# A minibinder for a Chloroflexota R3H domain-containing protein

The surface the binder covers spans strands, loops and several helices of the target, an R3H domain-containing protein from a Chloroflexota bacterium. The binder has 72 residues and three helices. No binding has been measured: all structures and outcomes here are computed.

Target sequence: MKSEKALPFAAPEPAAAGKAAKGNGPKNILPFGINRVRLEESISRMRLPVNVVSDLKEADLLMTSKSHYRRESQVLRDAELKGIPIYVVRSDKTSQMEQALANIYRVEEHSDSVALALMETEKAIEEIKRSGQMVELSPQNAFIRRLQHQLAEKYNLVTRSTGKAPRRRVRILAGDGEARR

Starting binder: MKKTFSEEEVRSYLRKFYRLYRKGKGDSDSDDFVLLFFLLSRAVKRGNRNLVFRLISVLERFFEEEEEEEEE

Modelled complex:
């Protein structure tokens, strides 16, 4: 049984990748159906504090290609059952692999942003149900605003984006709100 | 009011989403969609039940927009 404490290639500081406050991404990546050597080269080039592993039991994350994901295998089924996050790259070309690593490295930042935005949206929906008053949400980028639109529309509320970037934000209307303008 | 899903419901939604995503549904070629799906998988692993509920709710809407094109 191997310990992680004495790894010969462990980075001296967890902040070697630059964004120390947001460097809490997965530590162990299991490649499945993607080029392991290319993944290791990309990690080294980007100076990321992550390890490539060969066993699902050691993995915090599985990285696979879309073609292998479509074929479904026991490894992927096991990862899904164990709740191990899976990142699907469209190809294992270097550029696609590096984009995936960048997203994975910033996963806590992405998760925090989405969680806060959807929580704000949920609170606004509850407030509209109670007060009948329209609510305007905080400014967000287009990706987040699309998520906010989708969530509010699940509750049968009409939404509109208003303002210009970087101040563009979602406004949630009460009931069929436009009829009462 | 906030809601959560049971573990069985989450597994059922994940199986549905995995199936649809493998068929190329749900804007699966978008980097933003891939990131969203990954965030769901991670939220499930971490046991963030409120985020899981919200992400499933959003993803369900994305897949609903694409299901009408499916003939298989």
């Amino acid at each position: 049984m191997k310990s992680e404490k004495a790894l010969p290639f462990a980075a001296p500081e967890p902040a070697a990748a630059g964004k120390a406050a947001k460097g809490n991404g997965p530590k162990n990546i299991l490649p499945f159906g993607i080029n392991r050597v290319r993944l290791e080269e990309s990690i080294s080039r980007m100076r990321l504090p992550v390890n490539v592993v060969s066993d699902l039991k050691e993995a915090d994350l599985l990285m696979t290609s879309k073609s292998h994901y479509r074929r479904e295998s026991q490894v992927l089924r096991d990862a899904e059952l164990k709740g191990i996050p899976i990142y699907v790259v469209r190809s294992d070309k270097t550029s696609q692999m590096e984009q995936a690593l960048a997203n994975i490295y910033r996963v806590e930042e992405h998760s925090d942003s989405v969680a806060l935005a959807l929580m704000e949206t949920e609170k606004a929906i509850e407030e509209i149900k109670r007060s009948g008053q329209m609510v305007e949400l905080s400014p967000q980028n287009a990706f987040i605003r699309r998520l906010q639109h989708q969530l509010a529309e699940k509750y049968n509320l009409v939404t509109r984006s208003t303002g210009k970037a970087p101040r563009r934000r979602v406004r949630i209307l009460a009931g069929d709100g436009e009829a009462r303008r | 009011m906030k809601k959560t899903f049971s573990e069985e419901e989450v597994r059922s939604y994940l199986r549905k989403f995995y199936r649809l995503y493998r068929k190329g549904k749900g804007d699966s070629d978008s980097d933003d969609f891939v990131l969203l799906f990954f965030l769901l998988s991670r939220a499930v692993k971490r046991g963030n039940r409120n985020l899981v509920f919200r992400l499933i709710s959003v993803l369900e809407r994305f897949f609903e927009e694409e299901e009408e094109e499916e003939e298989e």

Each mutant is built on the best design so far, called the parent, and compared with it.

## 1. M1R/D32E/F62K

Predicted affinity following M1R/D32E/F62K decreases sharply relative to the parent. There, the binder's N-terminal Met1 hydrogen-bonds to target Glu126, Asp32 (helix 2) rests on target Phe143, and Phe62 (helix 3) meets target Arg146 and Gln150. The mutant cannot be placed reliably, leaving the cause open.

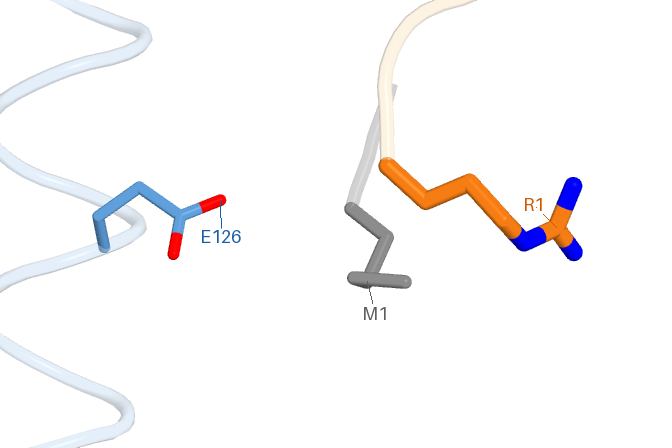
M1R near target Glu126, with the old side chain gray, the new one orange and target residues blue. In every panel, a dashed line is a polar contact in that particular model; the text goes by what most predictions agree on, which may be fewer bonds.

## 2. R22H/L36H/F53W

Computationally, R22H/L36H/F53W weakens binding greatly, and no dependable complex emerges. The parent's Arg22 (helix 1) pairs with target Glu72 and Glu80, and its Leu36 (helix 2) contacts target Leu147. Histidine probably replaces neither the charge nor the hydrophobic contact. Binder Phe53 (helix 3) only grazes the target.

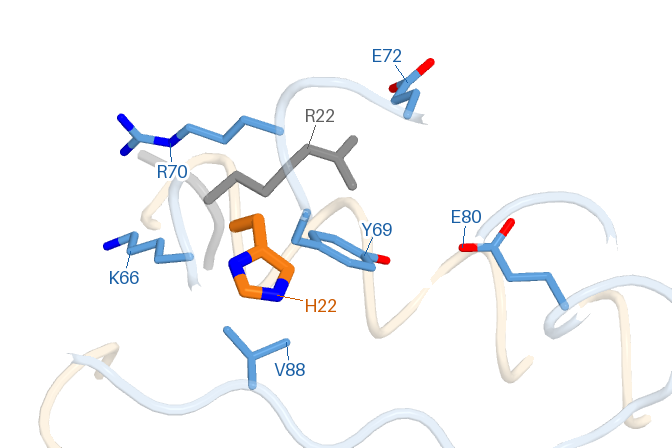
R22H with target Tyr69, Arg70, Glu72 and Glu80.

## 3. Y18F/F62E

With Y18F/F62E installed, the binder is expected to be far inferior. Its position on the target becomes uncertain. Binder Tyr18 (helix 1), which lies against target Glu80, loses its hydroxyl, while a carboxylate replaces the ring beside target Arg146 and Gln150. Either could be responsible.

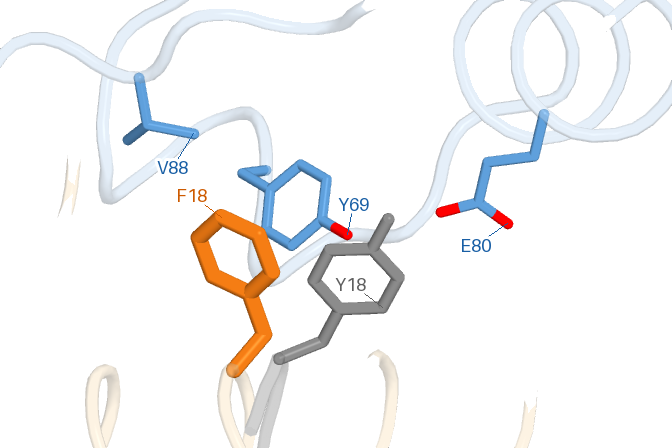
Y18F with target Tyr69, Glu80 and Val88.

## 4. F38I/R54K/E65Y

Modelled affinity after F38I/R54K/E65Y falls steeply. The parent's Phe38 (helix 2) fills a hydrophobic patch of target Leu61, Pro85, Tyr87, Ile104 and Val107. Isoleucine reaches only Leu61 and Pro85, suggesting it is too small. In helix 3, Lys54 preserves the salt bridge to target Glu122, but Tyr65 gives up the hydrogen bond to target Gln150.

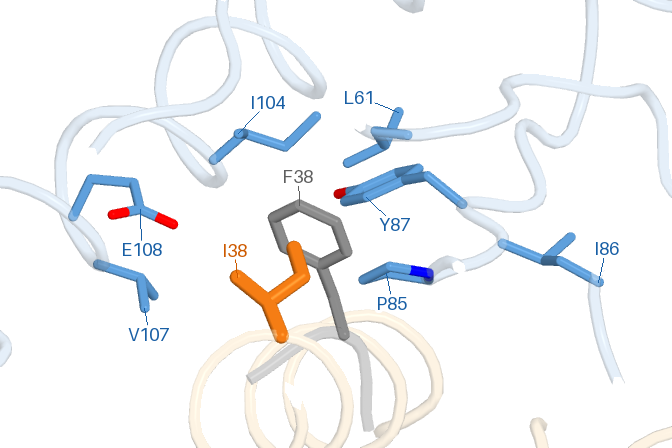
F38I with target Leu61, Pro85, Tyr87, Ile104 and Val107.

## 5. Y21I/S28Y/E65D

Y21I/S28Y/E65D is predicted to weaken binding substantially. The binder shifts, and Ile21 (helix 1) only brushes target Tyr69, where tyrosine covered both Tyr69 and Val88. Hydrogen bonds from binder loop residue 28 to target Lys66 and from binder residue 65 to target Gln150 disappear; aspartate may be too short for the latter.

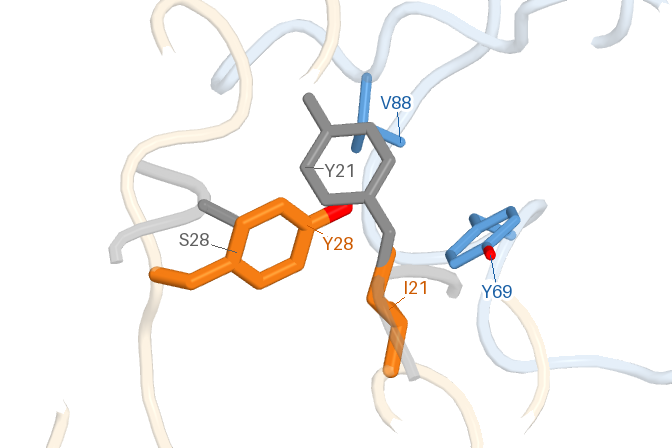
Y21I and S28Y, with target Tyr69 and Val88.

## 6. D29W/R54G/E60D

With D29W/R54G/E60D, the binder should be much poorer, according to the prediction. It moves, and each mutation costs a salt bridge: loop Asp29 to target Lys66, and helix 3 residues Arg54 and Glu60 to target Glu122 and Lys154. Glycine also forfeits most of the packing on target Leu118 and Met119 and may loosen the helix.

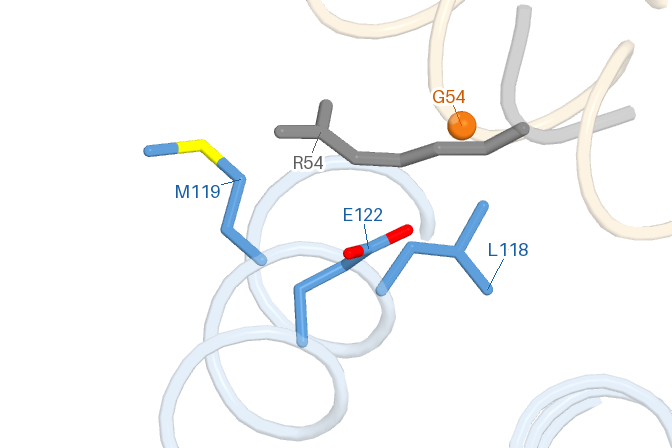
R54G with target Leu118, Met119 and Glu122.

## 7. R22A/D32S/R61Q

Computed affinity following R22A/D32S/R61Q drops heavily, with no trustworthy placement. Alanine cannot reproduce binder Arg22's salt bridges, nor glutamine the one from Arg61 (helix 3) to target Glu153. Ser32 offers target Phe143 less surface. Losing charge pairs at separate sites plausibly contributes.

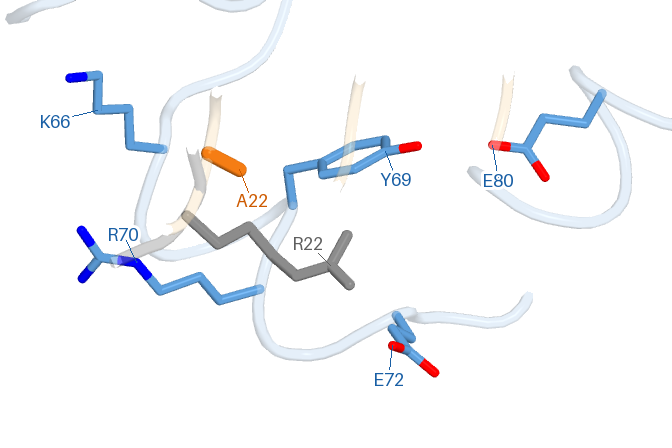
R22A with target Tyr69, Arg70, Glu72 and Glu80.

## 8. F37I/E65I

In the prediction, F37I/E65I weakens binding severely. Binder residue 37 (helix 2) has no lasting target contact before or after, and Ile65 cannot hydrogen-bond to target Gln150. Helix 2 also loses contact with target Tyr87, His110 and Ser111. Phe37 might support the binder's fold, but the contacts hardly explain so large a decline.

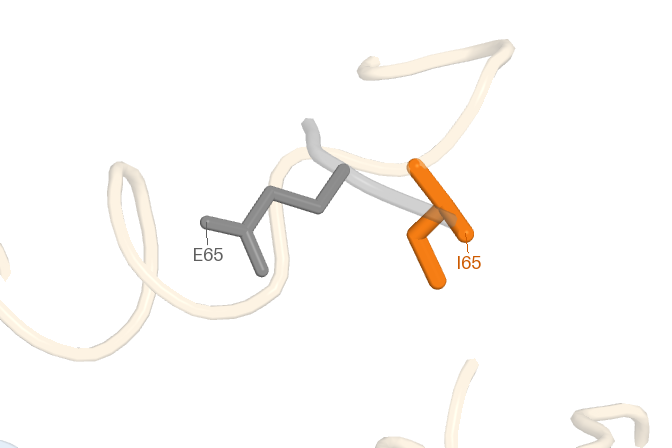
E65I, with no target residue near enough to be drawn.

## 9. R42L/L51I/E65M

With R42L/L51I/E65M in place, the binder is modelled as far weaker. Leu42 (helix 2) touches target Pro85 but abandons arginine's salt bridge to target Glu108, and Met65 loses the bond to target Gln150. Ile51 (helix 3) keeps target Ala115 and adds Val114, apparently too little to offset the polar losses.

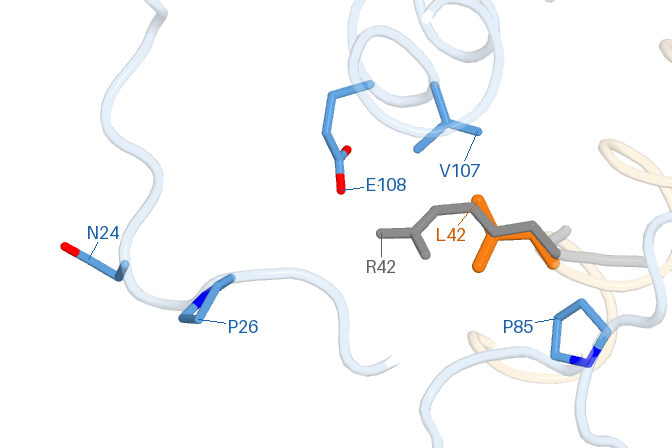
R42L with target Pro26, Pro85, Val107 and Glu108.

## 10. R11L/N50K/F62M

Predicted affinity following R11L/N50K/F62M increases, and this mutant becomes the parent. Binder residues 11 (helix 1) and 50 (helix 3) make no stable target contact before or after. Met62 stays on target Gln150 but leaves Arg146, which now pairs with binder Asp32. Binder Lys3 also gains a salt bridge to target Glu126. The benefit may be indirect, and no single mutation can be credited.

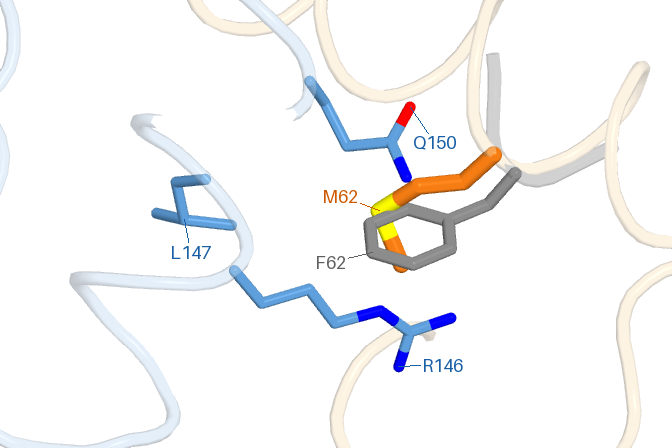
F62M with target Arg146, Leu147 and Gln150.

## 11. D27N/L39M

D27N/L39M is computed to weaken binding. Binder loop residue 27 makes no steady contact in either this parent or the mutant. Met39 (helix 2) keeps target Phe143 but trades leucine's contacts with His110 and Ser111 for Val114, so the branched shape may fit better. The binder's N-terminus also loses some packing.

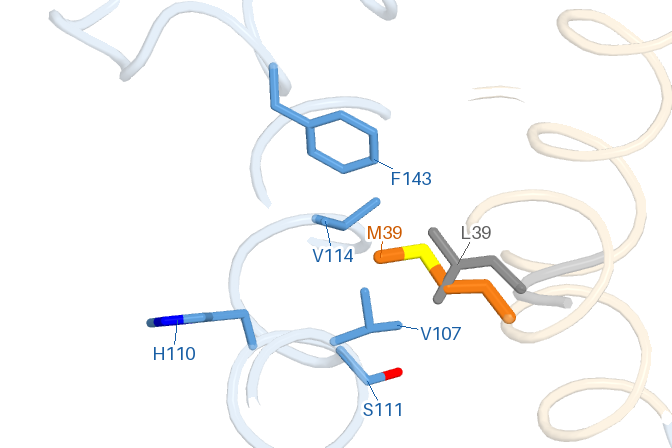
L39M with target His110, Ser111, Val114 and Phe143.

## 12. D32Y/R42V

With D32Y/R42V installed, the binder is expected to be inferior. Binder Tyr32 adds packing and a hydrogen bond at target Leu147, but the salt bridges from residue 32 to target Arg146 and from residue 42 to target Glu108 vanish. The binder shifts, and its Lys3 releases target Glu126. These losses seem to outweigh the added packing.

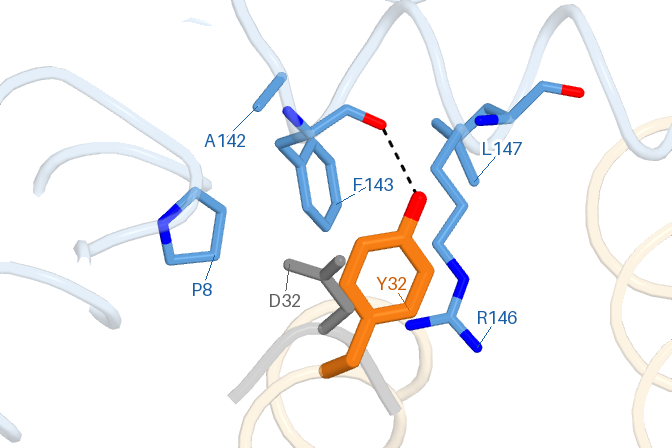
D32Y with target Phe143, Arg146 and Leu147.

## 13. S30E/F38N/E66Y

Modelled affinity after S30E/F38N/E66Y decreases greatly. The binder moves, and its small, polar Asn38 retains only target Tyr87 of the hydrophobic patch, a likely cause. New salt bridges from binder loop Glu30 to target Lys66 and Arg70 do not rescue it. Binder residue 66 (helix 3) stays off the interface.

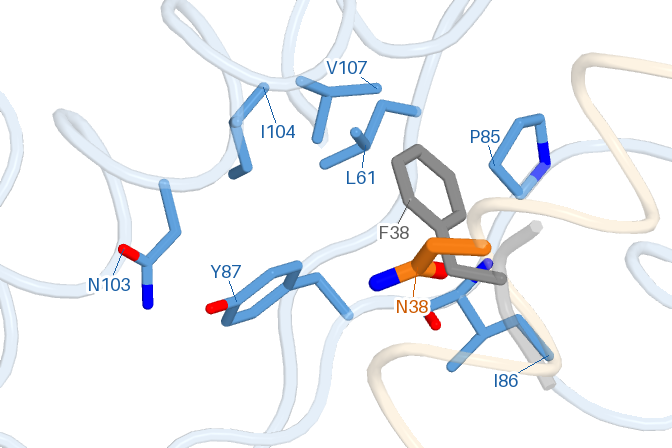
F38N with target Leu61, Tyr87, Ile104 and Val107.

## 14. K45A/R46S/N48L

K45A/R46S/N48L is predicted to weaken binding considerably. In helix 2, Ser46 loses arginine's salt bridge to target Glu108, and Ala45 loses a glancing contact with target Gly83. Binder loop residue 48 has no regular partner in either form. The missing charge pair is the clearest suspect, though it may not explain the whole drop.

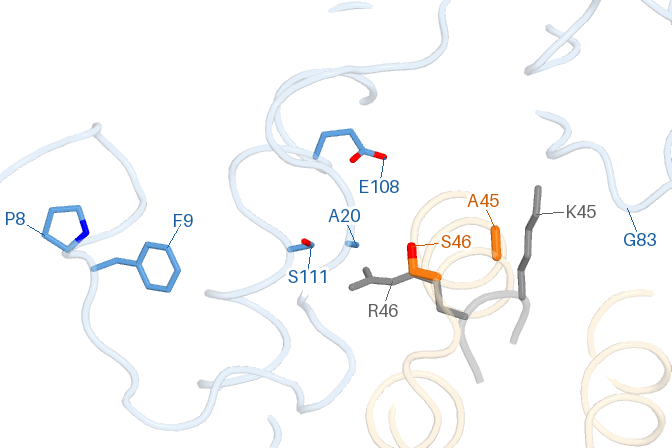
K45A and R46S, with target Gly83, Glu108 and Ser111.

## 15. S30P/D32P/M62I

With S30P/D32P/M62I, the binder is computed to be far inferior and has no reliable docked position. Prolines may distort the entry to helix 2, where the parent's Asp32 engages target Phe143 and Arg146. Ile62 also replaces a flexible side chain beside target Gln150 with a stiffer one.

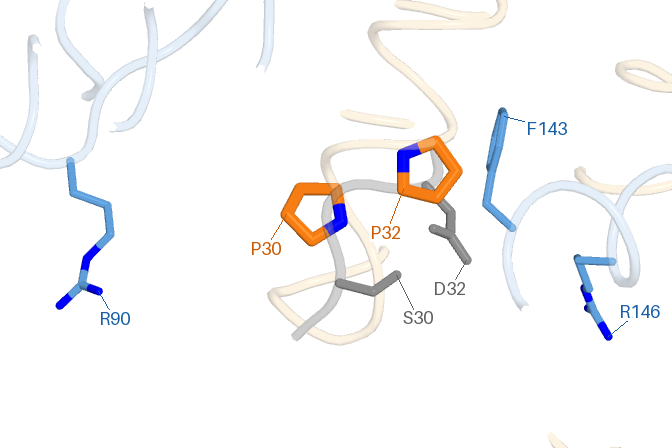
D32P and S30P, with target Arg90, Phe143 and Arg146.

## 16. S30Q/S57D/E60R

Expected affinity following S30Q/S57D/E60R falls sharply, and the complex becomes uncertain. In the parent, Ser57 (helix 3) lies against target Lys154, Ser30 is marginal and Glu60 has no persistent partner. Asp57 could in principle pair with that lysine and Arg60 could repel it, but the contacts do not settle the cause.

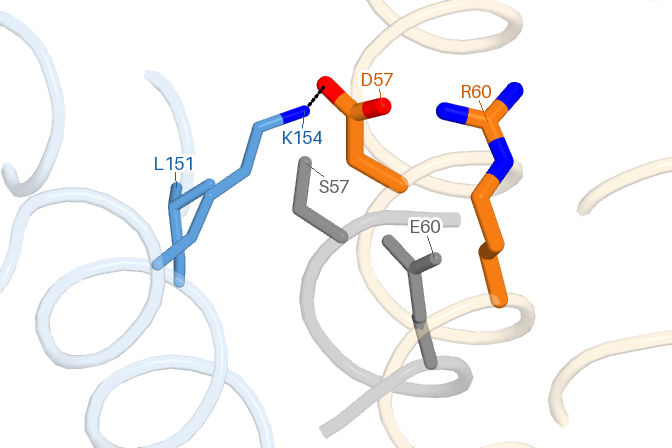
S57D and E60R, with target Leu151 and Lys154.

## 17. S41Q/K45R

S41Q/K45R is predicted to strengthen binding, and both mutations carry forward. In the parent these helix 2 positions scarcely engage the target. Now Gln41 hydrogen-bonds to the backbone of target Ile86, Arg45 does so to target Lys82 and Gly83, and both lie against target Pro85. Their reach and hydrogen-bonding groups probably suit this exposed backbone, although neither is tested alone.

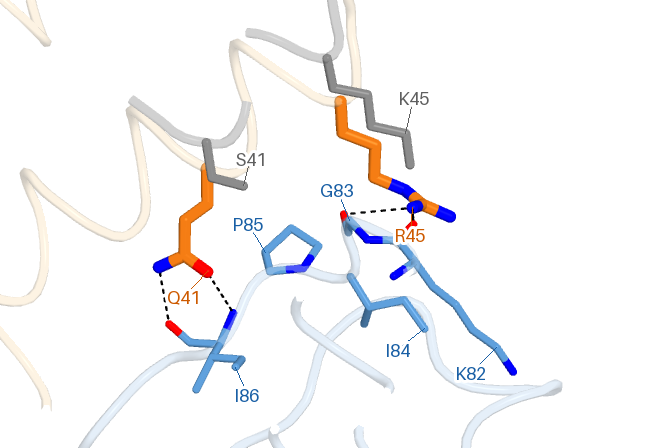
K45R and S41Q, with target Lys82, Gly83, Pro85 and Ile86.

## 18. D32Y/L36V/F38L

With D32Y/L36V/F38L installed, the binder is modelled as much weaker and cannot be positioned with confidence. Helix 2 shrinks at residue 36, against target Phe143 and Leu147, and at residue 38, in the hydrophobic patch, while Tyr32 adds bulk beside target Phe143. Underfilling both hydrophobic sites is a reasonable inference.

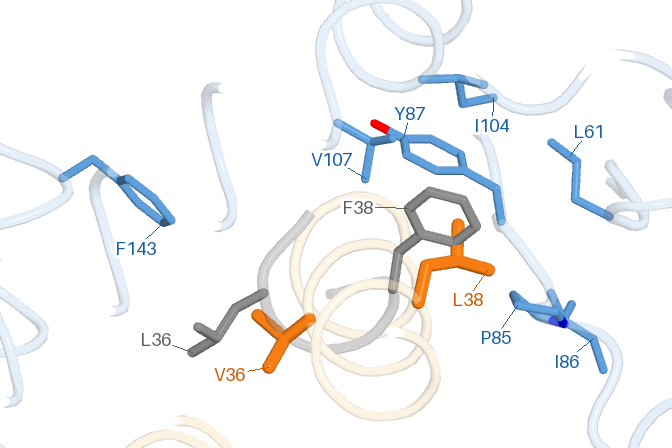
F38L and L36V, with target Leu61, Tyr87, Ile104, Val107 and Phe143.

## What this target wants from a binder

The best design is mutant 17, combining R11L/N50K/F62M with S41Q/K45R. Its modelled interface is confident, and it is predicted to bind far better than the starting binder.

Final binder: MKKTFSEEEVLSYLRKFYRLYRKGKGDSDSDDFVLLFFLLQRAVRRGNRKLVFRLISVLERMFEEEEEEEEE

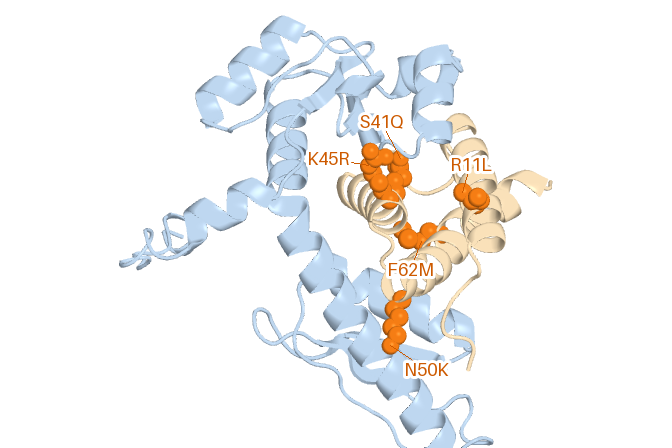
The final complex, with the target pale blue, the binder pale orange and side chains that differ from the start as orange spheres.

Every mutant combines mutations, so preferences at single positions are inferences. The predictions favor a hydrophobic center on helix 2: a large aromatic at 38 for the patch around target Tyr87 and Ile104, and leucines at 35, 36 and 39 along target His110, Phe143 and Leu147. On the same helix, they favor Gln41 and Arg45 for the target backbone around Pro85, and arginines at 42 and 46 for target Glu108.

Around this center, the favored design matches the target's charges. Binder Arg22, Arg54 and Arg61 meet target Glu80, Glu122 and Glu153, while binder Asp27, Asp29 and Asp31 meet target Arg146, Lys66 and Arg90. Binder Tyr21 covers target Tyr69 and Val88, and binder Met62 rests on target Gln150.

The predictions argue against shrinking binder Phe38 or Leu36, trading salt bridges for hydrophobic contact, and placing prolines at the start of helix 2. Replacing binder Glu65 also warrants caution: every mutant that does so fares far worse, although its bond to target Gln150 is absent from the final model.